Side-chain edits in a nanobody against a Gemmata plasmid stabilization system protein

The nanobody covers a largely helical surface on its target, a plasmid stabilization system protein from Gemmata. One helix supplies most of this surface and presents both nonpolar and polar side chains, with a neighbouring strand and a second helical stretch at the margins. All structures and binding effects described here are predicted by computation, and none is measured in a laboratory.

Target sequence: MRCTVVWRETALQQLAEIWMGATDRETVNRAVDNVDAELLDDPDQKGEDYFGDRYILNSVIWALYHVVPGDLMVHVLQVGRIGIDRPHERAP

Starting nanobody: QVQLVESGGGLVQAGGSLRLSCAASGNIHSINVVGWYRQTPGSQRELVATIDGVFGGGAGNTNYVDSVKGRFTISGDNAKNTVYLQMSSLKPEDTAVYYCNLVEVDSSTVRVTDYWGQGTQVTVSS

Modelled complex:
């Protein structure tokens, strides 16, 4: 199932912060590209469950995402550095 | 195209204060981070402080390296397209060229671009 991947503002801001602080920007870029590409196909079959959302790890980053099956959409909600950052709690 | 111009550097005695400015020109994406870096001869640039989303009209989160916490304050003035570094209680080890770095993300392409200023010299005499 081919999906459209949309990065939400919070995730994009987190990406900018990760990139600014990175000593190896190429590794961050590659990890982001891999996450973006991996979520294009069957995103509901990838990653791990996280309270109705899903998360995936790639190299130095993790991404929290939500699959909208009826619209063939994936929303990247947050990104963080593996072993350093934790996902922020969603507002109720 | 974005350009950054740093100003406000100079010579100051230990314990003194300086305020650095980073003026941006051009259109800046709302997803941005501005950082101040500093560099001494023979060393890599080191990150000093960051502020998120200042050019998007938000009051962004700030972060500092431990060696400047409590002495330096980063802030922004969105109306003037300018970020500041207020430096207080200056020490000789703060002597360096200070650089402004703007990182922005294009929300449609998820592409990260950055820009650097030319640098401004800060010299703290003992």
């Amino acid at each position: 199932m081919r999906c459209t991947v949309v990065w939400r503002e919070t995730a994009l801001q987190q990406l900018a912060e990760i990139w600014m602080g990175a000593t190896d920007r190429e590794t961050v870029n590659r990890a982001v590209d891999n996450v973006d590409a991996e979520l294009l196909d069957d995103p509901d079959q990838k990653g791990e469950d996280y309270f109705g959302d899903r998360y995936i790890l790639n190299s130095v980053i993790w991404a929290l995402y939500h699959v909208v099956p009826g619209d063939l959409m994936v929303h990247v909600l947050q990104v963080g550095r593996i072993g350093i950052d934790r996902p922020h709690e969603r507002a109720p | 195209q974005v350009q950054l111009v740093e100003s406000g550097g100079g010579l100051v005695q230990a314990g003194g204060s300086l305020r650095l400015s980073c003026a941006a020109s051009g259109n800046i994406h709302s997803i941005n981070v501005v950082g101040w870096y500093r560099q001494t001869p023979g060393s890599q640039r080191e990150l000093v402080a960051t502020i998120d989303g200042v050019f998007g009209g938000g009051a962004g989160n700030t972060n500092y390296v431990d060696s400047v916490k409590g002495r330096f304050t980063i802030s922004g003035d969105n109306a003037k397209n300018t970020v500041y570094l207020q430096m207080s209680s200056l020490k000789p080890e703060d002597t360096a060229v200070y650089y402004c770095n703007l990182v922005e993300v294009d929300s449609s392409t998820v592409r990260v671009t950055d820009y650097w200023g030319q640098g401004t010299q800060v010299t703290v005499s003992s």

Residues are numbered sequentially along each chain, without an antibody numbering scheme. Every edit is in the nanobody, and each mutant is made from and compared with the template, the best design so far.

Mutant 1. The CDR2 edit p.Asp52Lys has an essentially neutral predicted effect. Binder Asp52 lies against target Glu17, placing like charges close together, whereas lysine keeps the contact and forms a salt bridge. The pairing looks more favourable, but the cost of desolvating and ordering a long, charged side chain may cancel the benefit. The template is unchanged.

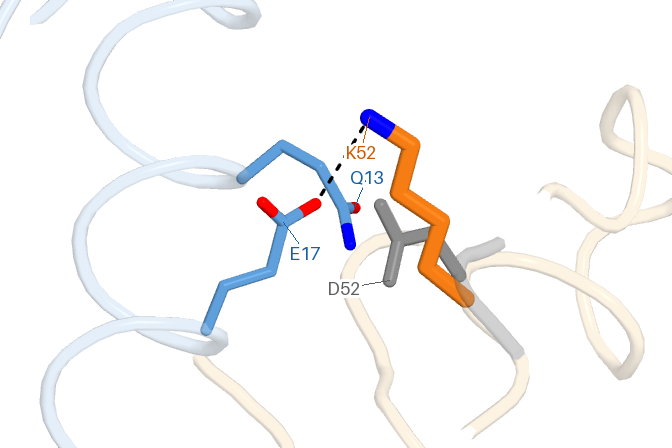
The p.Asp52Lys edit beside target Gln13 and Glu17, with the old side chain gray, the new one orange and target residues blue, as in all close-ups. Throughout, dashed lines are the polar contacts of just the one model drawn; the text follows the consensus of the predictions, so the two can differ.

Mutant 2. With p.Ile31Asp in CDR1, the design ranks far worse. Binder Ile31 rests against target Glu9, Leu12 and Gln13, and the mutant cannot be placed reliably on the target. Aspartate probably fails because it removes nonpolar surface from Leu12 and brings a negative charge toward Glu9.

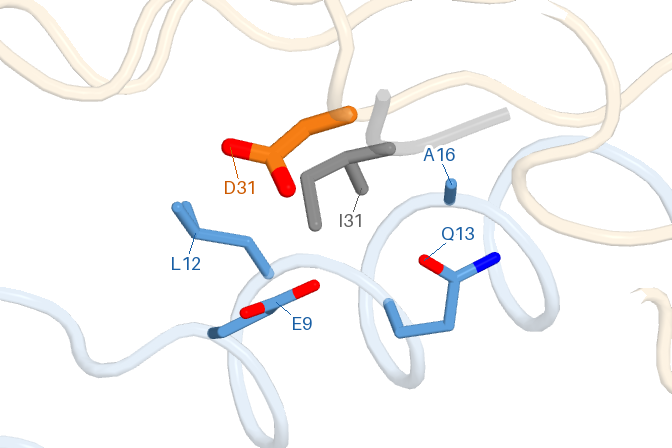
The p.Ile31Asp edit with target Glu9, Leu12, Gln13 and Ala16.

Mutant 3. Combining p.Asp52Gln in CDR2 with p.Arg111Lys in CDR3 leaves the ranking about level. Glutamine replaces the repulsion from target Glu17 with a hydrogen bond, while neither arginine nor lysine at binder position 111 makes a lasting contact. As in mutant 1, relieving the charge conflict does not appear sufficient, and the template stays.

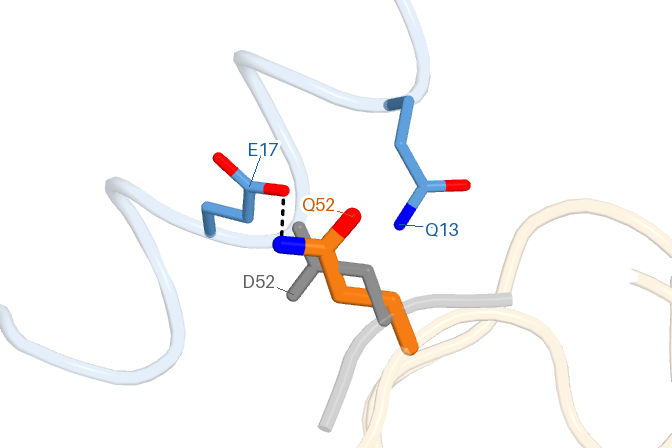
The p.Asp52Gln edit with target Gln13 and Glu17.

Mutant 4. The pair p.Asp52Thr and p.Val103Phe has a strongly negative predicted effect. In the template, Val103 of CDR3 sits against target Ala16, Trp19 and Met20, but no dependable binding arrangement emerges for the mutant. A phenyl ring may be too large for this central site, although the threonine beside target Glu17 could also contribute.

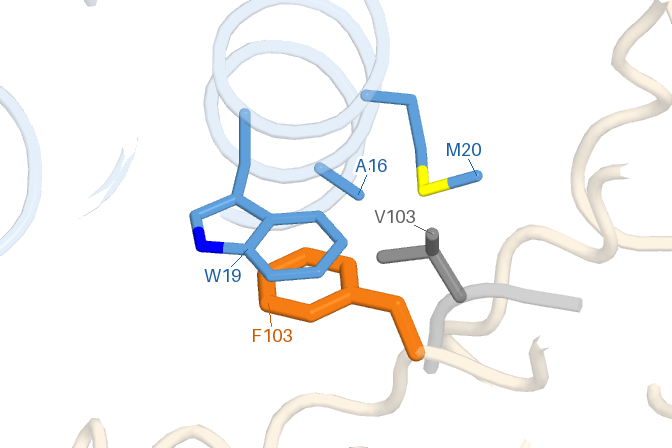
The p.Val103Phe edit with target Ala16, Trp19 and Met20.

Mutant 5. The edit p.Ile31Arg ranks far worse. Arginine could in principle pair with target Glu9, yet the position of the nanobody becomes uncertain. Since both charges fail at position 31, the likelier explanation is that this template depends on the way isoleucine fits against target Leu12 and its neighbours.

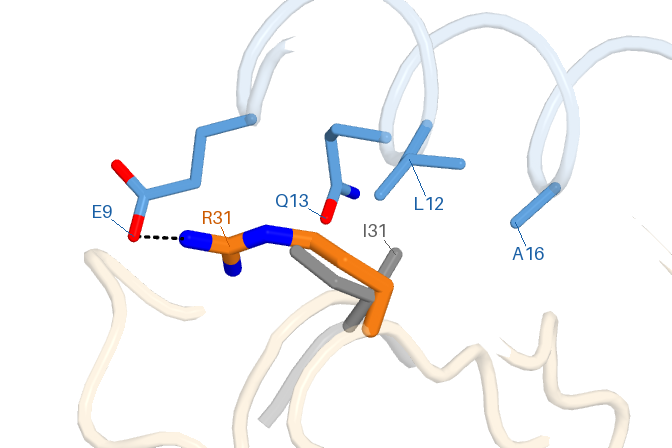
The p.Ile31Arg edit with target Glu9, Leu12, Gln13 and Ala16.

Mutant 6. For p.Gly35Asp in CDR1 together with p.Gly53Gln in CDR2, the predicted effect is strongly negative. Binder Gly35 only grazes target Met20, and Gly53 likewise grazes target Gln13. The mutant has no well-defined placement. Added side chains could crowd the interface or restrict the backbone, and the aspartate would put a charge near methionine, but the two edits cannot be separated.

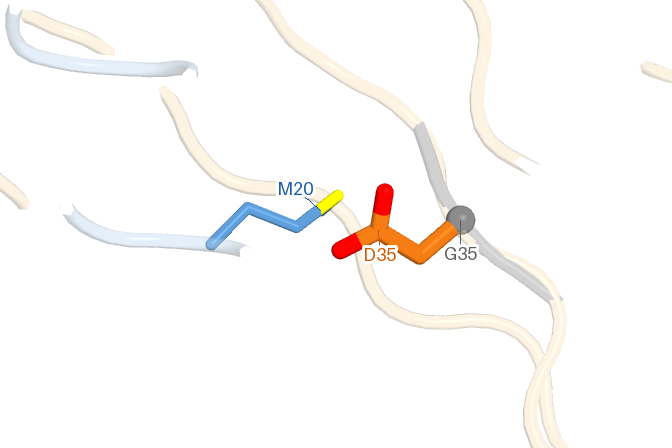
The p.Gly35Asp edit near target Met20, with the mutant laid onto the pose of the earlier design.

Mutant 7. A design carrying p.Asn32Asp in CDR1 and p.Val110Thr in CDR3 ranks far worse. In the template, binder Asn32 has a backbone hydrogen bond with target Gln13, and Val110 leans on target Trp7. The mutant complex is too uncertain to assign contacts. Threonine preserves the shape of valine but offers a hydroxyl to a nonpolar neighbour, while aspartate adds a charge, and either could be responsible.

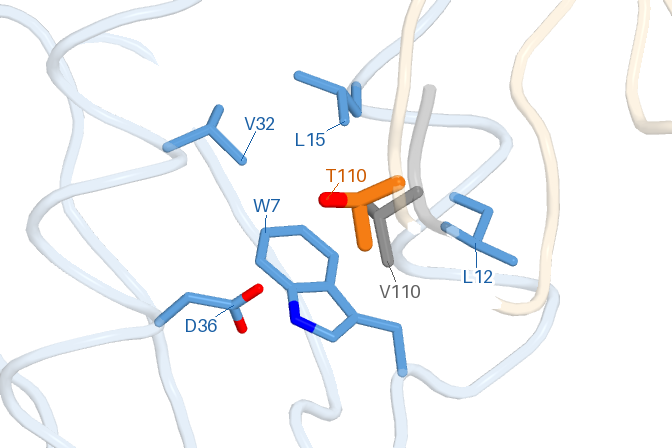
The p.Val110Thr edit with target Trp7, Leu12, Leu15, Val32 and Asp36.

Mutant 8. The edits p.Asp52His and p.Ser107Met give a large negative predicted effect. Histidine puts a rigid ring at the position facing target Glu17, and methionine lengthens a CDR3 residue that only brushes target Leu12. No reliable complex results, and the template contacts do not reveal which edit is at fault.

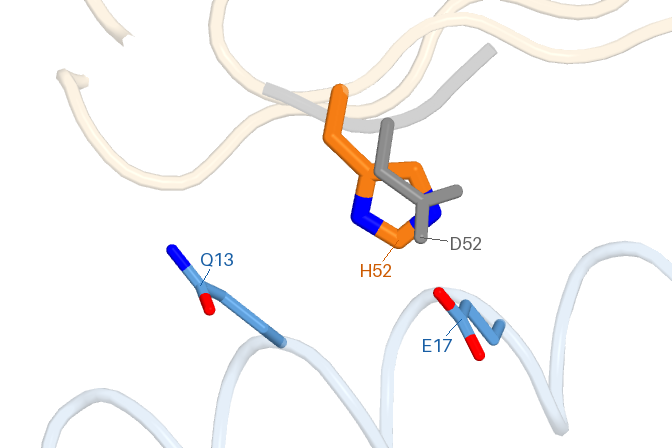
The p.Asp52His edit with target Gln13 and Glu17.

Mutant 9. With p.Asp52Asn and p.Gly56Ser, both in CDR2, the design ranks better. Asparagine keeps the size of aspartate without its charge, hydrogen-bonds to target Glu17 and lies against target Gln13. Binder position 56 has no persistent contact before or after. The contacts point to the short amide as a source of the gain, although serine could act through loop conformation. Both edits enter the template.

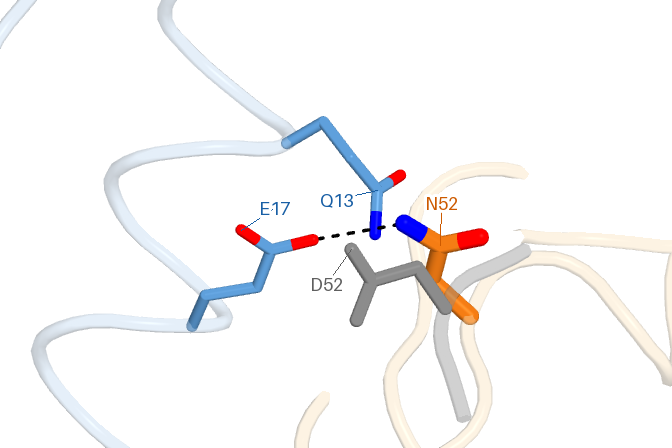
The p.Asp52Asn edit with target Gln13 and Glu17.

Mutant 10. The predicted effect of p.Asn52Gln is negative. Glutamine retains the contact with target Gln13 and the hydrogen bond to Glu17, and it also hydrogen-bonds to Gln13, so the contacts do not explain the decline. The extra methylene may add strain or flexibility. This single edit shows that asparagine is preferred to the longer amide here, and Asn52 stays.

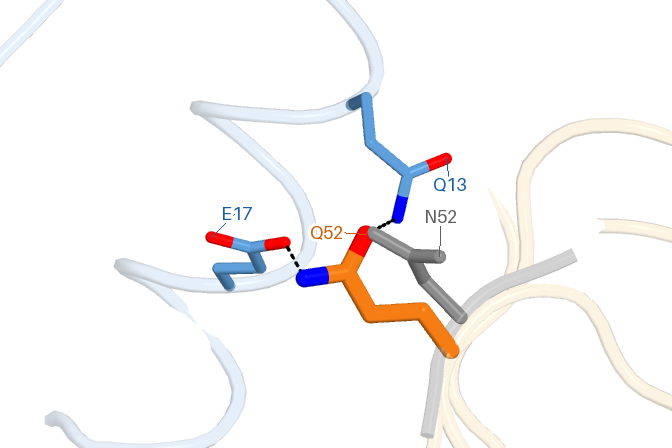
The p.Asn52Gln edit with target Gln13 and Glu17.

Mutant 11. Together, p.Val33Met in CDR1 and p.Val110Trp in CDR3 rank far worse. Binder Val33 nestles against target Ala16, Glu17 and Met20, and Val110 meets target Trp7. Both edits enlarge a side chain that is already in contact, so crowding is a plausible reason that the mutant finds no settled position.

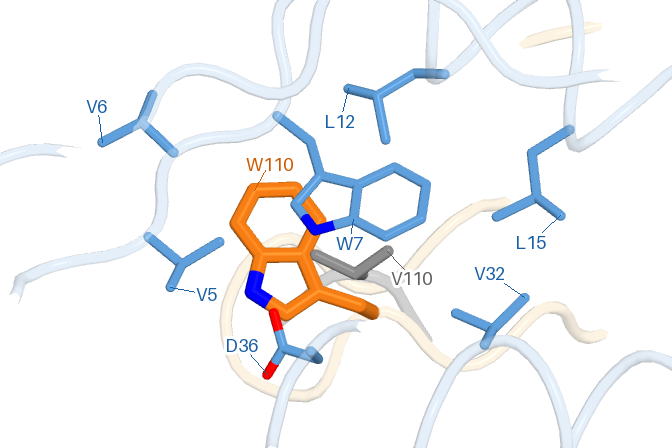
The p.Val110Trp edit with target residues including Trp7, Leu12, Leu15 and Val32.

Mutant 12. Pairing p.Ile31Leu with p.Gly53Ser produces a strongly negative predicted effect, and the placement is again unreliable. Leucine is as nonpolar as isoleucine but branches differently, which may spoil the fit to target Glu9, Leu12 and Gln13. Alternatively, the binder may need glycine at position 53, near target Gln13, since both mutants that replace it fare badly.

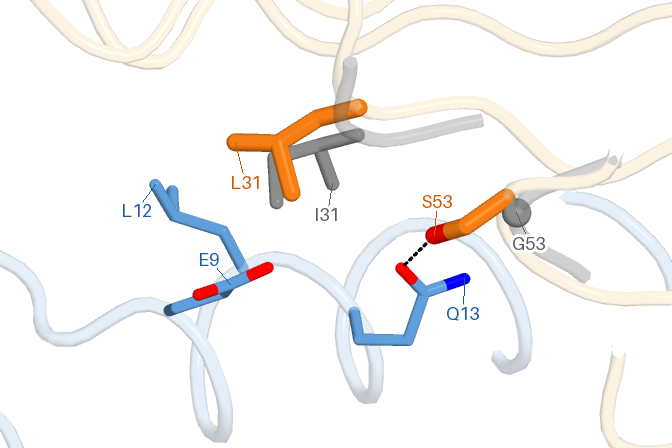
The p.Ile31Leu and p.Gly53Ser edits with target Glu9, Leu12 and Gln13.

Mutant 13. On its own, p.Val110Trp ranks far worse. The contact of valine with target Trp7 gives way to a complex with no trustworthy geometry, probably because the site cannot accommodate an indole ring. This edit is enough to account for mutant 11, leaving the effect of methionine at binder position 33 unresolved.

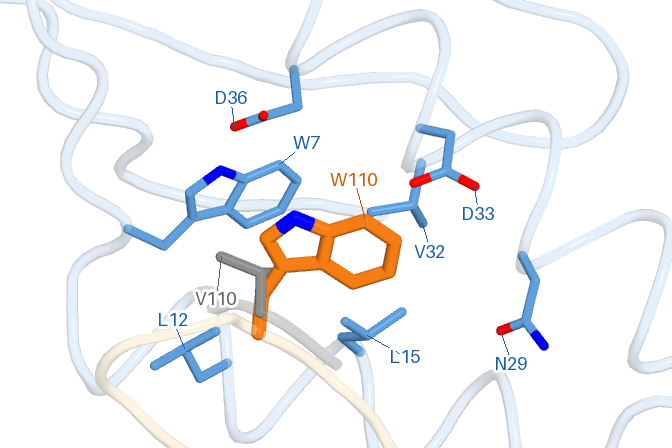
The p.Val110Trp edit with target residues including Trp7, Leu15, Val32 and Asp36.

Mutant 14. The predicted effect of p.Asn32Asp with p.Val105Thr is strongly negative. In the template, Val105 of CDR3 touches target Ala16 and binder Asn32 has its backbone hydrogen bond with target Gln13, but the mutant cannot be positioned with confidence. The aspartate shared with mutant 7 is a suspect. However, both mutants also make a contacting valine more polar, so the cause remains open.

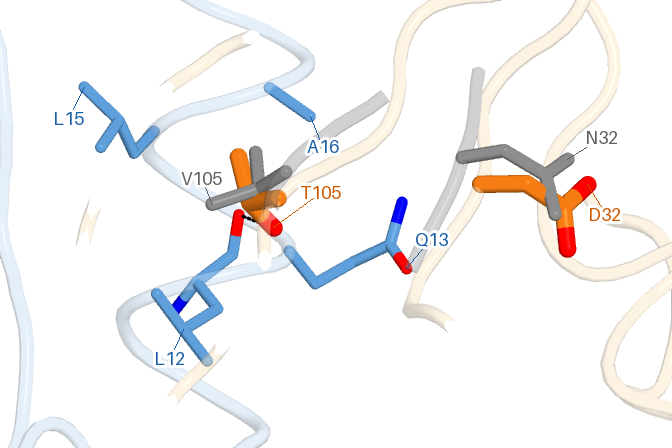
The p.Val105Thr and p.Asn32Asp edits with target Leu12, Gln13, Leu15 and Ala16.

Mutant 15. The CDR3 edit p.Val103Ala ranks far better. Valine contacts target Ala16, Trp19 and Met20, whereas alanine retains only Trp19 in this model. A large gain from a smaller side chain suggests that valine crowds the site and that alanine lets the surrounding binder surface settle against the helix. That reading also fits the poor result of the phenylalanine-bearing mutant 4. Ala103 joins the template.

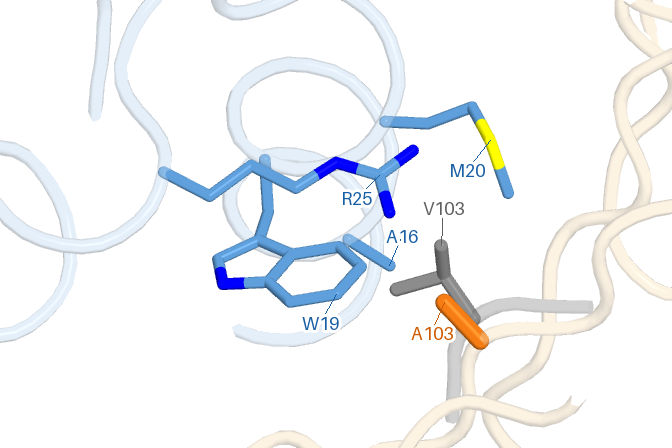
The p.Val103Ala edit with target Ala16, Trp19, Met20 and Arg25.

Mutant 16. Two adjacent CDR1 edits, p.Asn32Glu and p.Val33Ala, have a positive predicted effect. Binder position 32 trades its backbone hydrogen bond with target Gln13 for close contact with Leu12 and Gln13, despite lying near the like-charged target Glu9. Alanine keeps the contacts that valine makes with target Ala16 and Met20.

Elsewhere, binder Ile31 leaves target Glu9, Leu12 and Gln13, while binder Ser56 gains hydrogen bonds to Glu9 and Gln13 and binder Thr50 meets target Met20. The loops appear to rearrange, with the aliphatic stem of Glu32 taking over part of the role of Ile31. Neither edit can be credited alone, and both are carried forward.

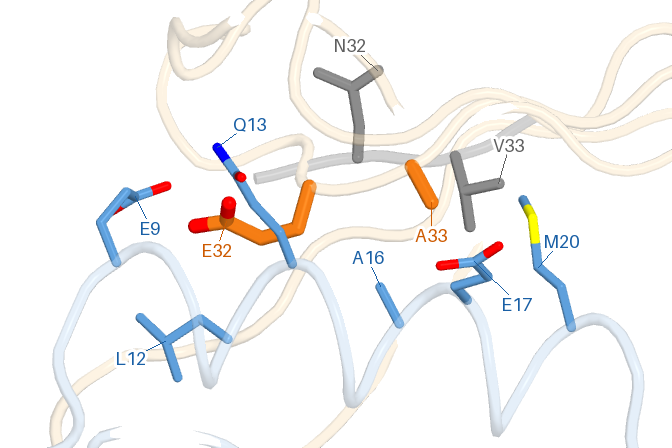
The p.Val33Ala and p.Asn32Glu edits with target Glu9, Leu12, Gln13, Ala16, Glu17 and Met20.

Mutant 17. Introducing p.Val105Tyr makes the design rank far worse. Binder Val105 now only skims target Leu12, Leu15 and Ala16, which might suggest room for a larger residue. With tyrosine, however, no convincing complex forms, so the gap is probably too small or wrongly shaped for an aromatic ring.

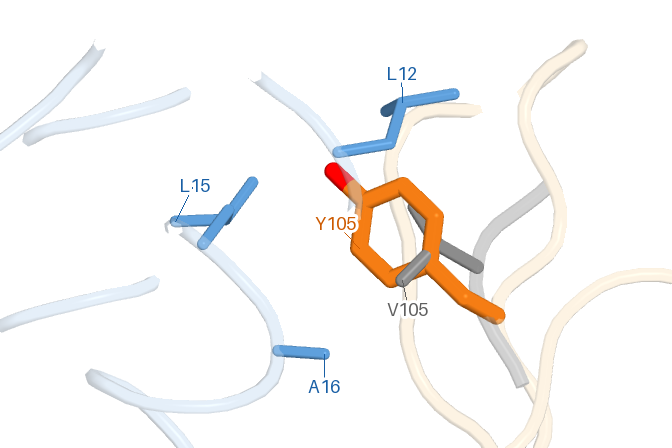
The p.Val105Tyr edit with target Leu12, Leu15 and Ala16.

Mutant 18. For p.Val34Gln in CDR1 with p.Thr109His in CDR3, the predicted effect is large and negative. Binder position 34 remains in marginal contact with target Met20, and position 109 has no regular partner with either side chain. The losses occur elsewhere: binder Gly57 gives up its backbone hydrogen bond with target Gln13, and binder Asn61 its hydrogen bond to target Glu17. An indirect shift of the loops is a possible cause.

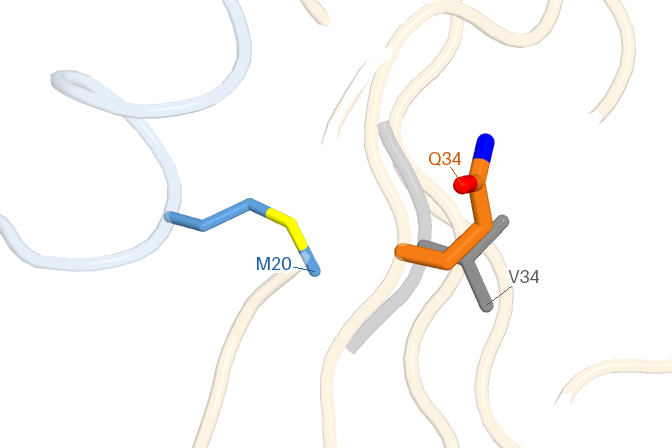
The p.Val34Gln edit with target Met20.

Mutant 19. The edit p.Thr109Glu ranks far worse. Threonine has no stable target contact, whereas glutamate just reaches target Asp33. Binder Val105 gains contact with target Leu12, and binder Asn52 loses contact with target Gln13. Repulsion from Asp33 may contribute, but these small changes do not explain so large a decline. Threonine may instead support the shape of CDR3, which would also fit mutant 18.

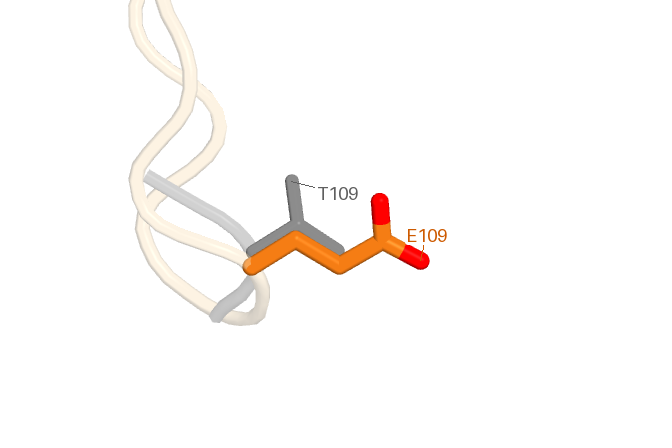
The p.Thr109Glu edit, with no target residue close enough to be drawn.

The best design overall is mutant 16, which carries p.Asn32Glu, p.Val33Ala, p.Asp52Asn, p.Gly56Ser and p.Val103Ala. It ranks far better than the starting nanobody, and its interface is predicted with confidence.

Final nanobody: QVQLVESGGGLVQAGGSLRLSCAASGNIHSIEAVGWYRQTPGSQRELVATINGVFSGGAGNTNYVDSVKGRFTISGDNAKNTVYLQMSSLKPEDTAVYYCNLAEVDSSTVRVTDYWGQGTQVTVSS

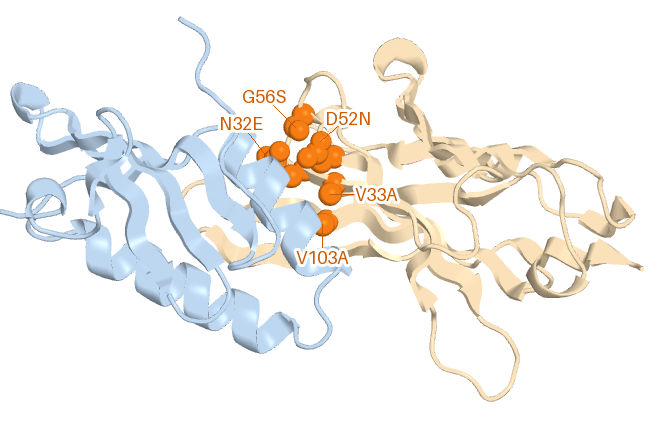
The whole final complex, with the target pale blue, the binder pale orange and side chains that differ from the start as orange spheres.

The predictions favour compact side chains over the nonpolar patch formed by target Ala16, Trp19 and Met20. Binder Ala33 and Ala103 sit here, with Thr50 and Asn101 also against Met20, and alanine at position 103 gives the clearest single gain. Medium-sized nonpolar residues suit the adjoining surface, where binder Val110 meets target Trp7 and Val32, and binder Val112 meets target Leu15 and Trp19.

Around target Glu9, Gln13 and Glu17, the predictions favour short, neutral hydrogen-bonding groups, supplied by binder Asn52, Ser56, Asn61, Asn63 and the backbone of Gly57. Binder Glu32 is tolerated near Glu9 alongside Ala33, plausibly because it covers target Leu12 and Gln13. At the other end of the site, binder Asp114 lies against target Trp19 and forms a salt bridge with target Arg25, while framework Tyr37 hydrogen-bonds to Arg25 and the backbone of Met20.

The predictions disfavour large aromatic residues at binder positions 105 and 110, and probably at 103. They also disfavour glutamate at 109 and, while Ile31 contacts the helix, a charge at 31. An added salt bridge or hydrogen bond at position 52 does not by itself improve the ranking, so side-chain size and fit appear to matter more on this surface than extra polar contacts.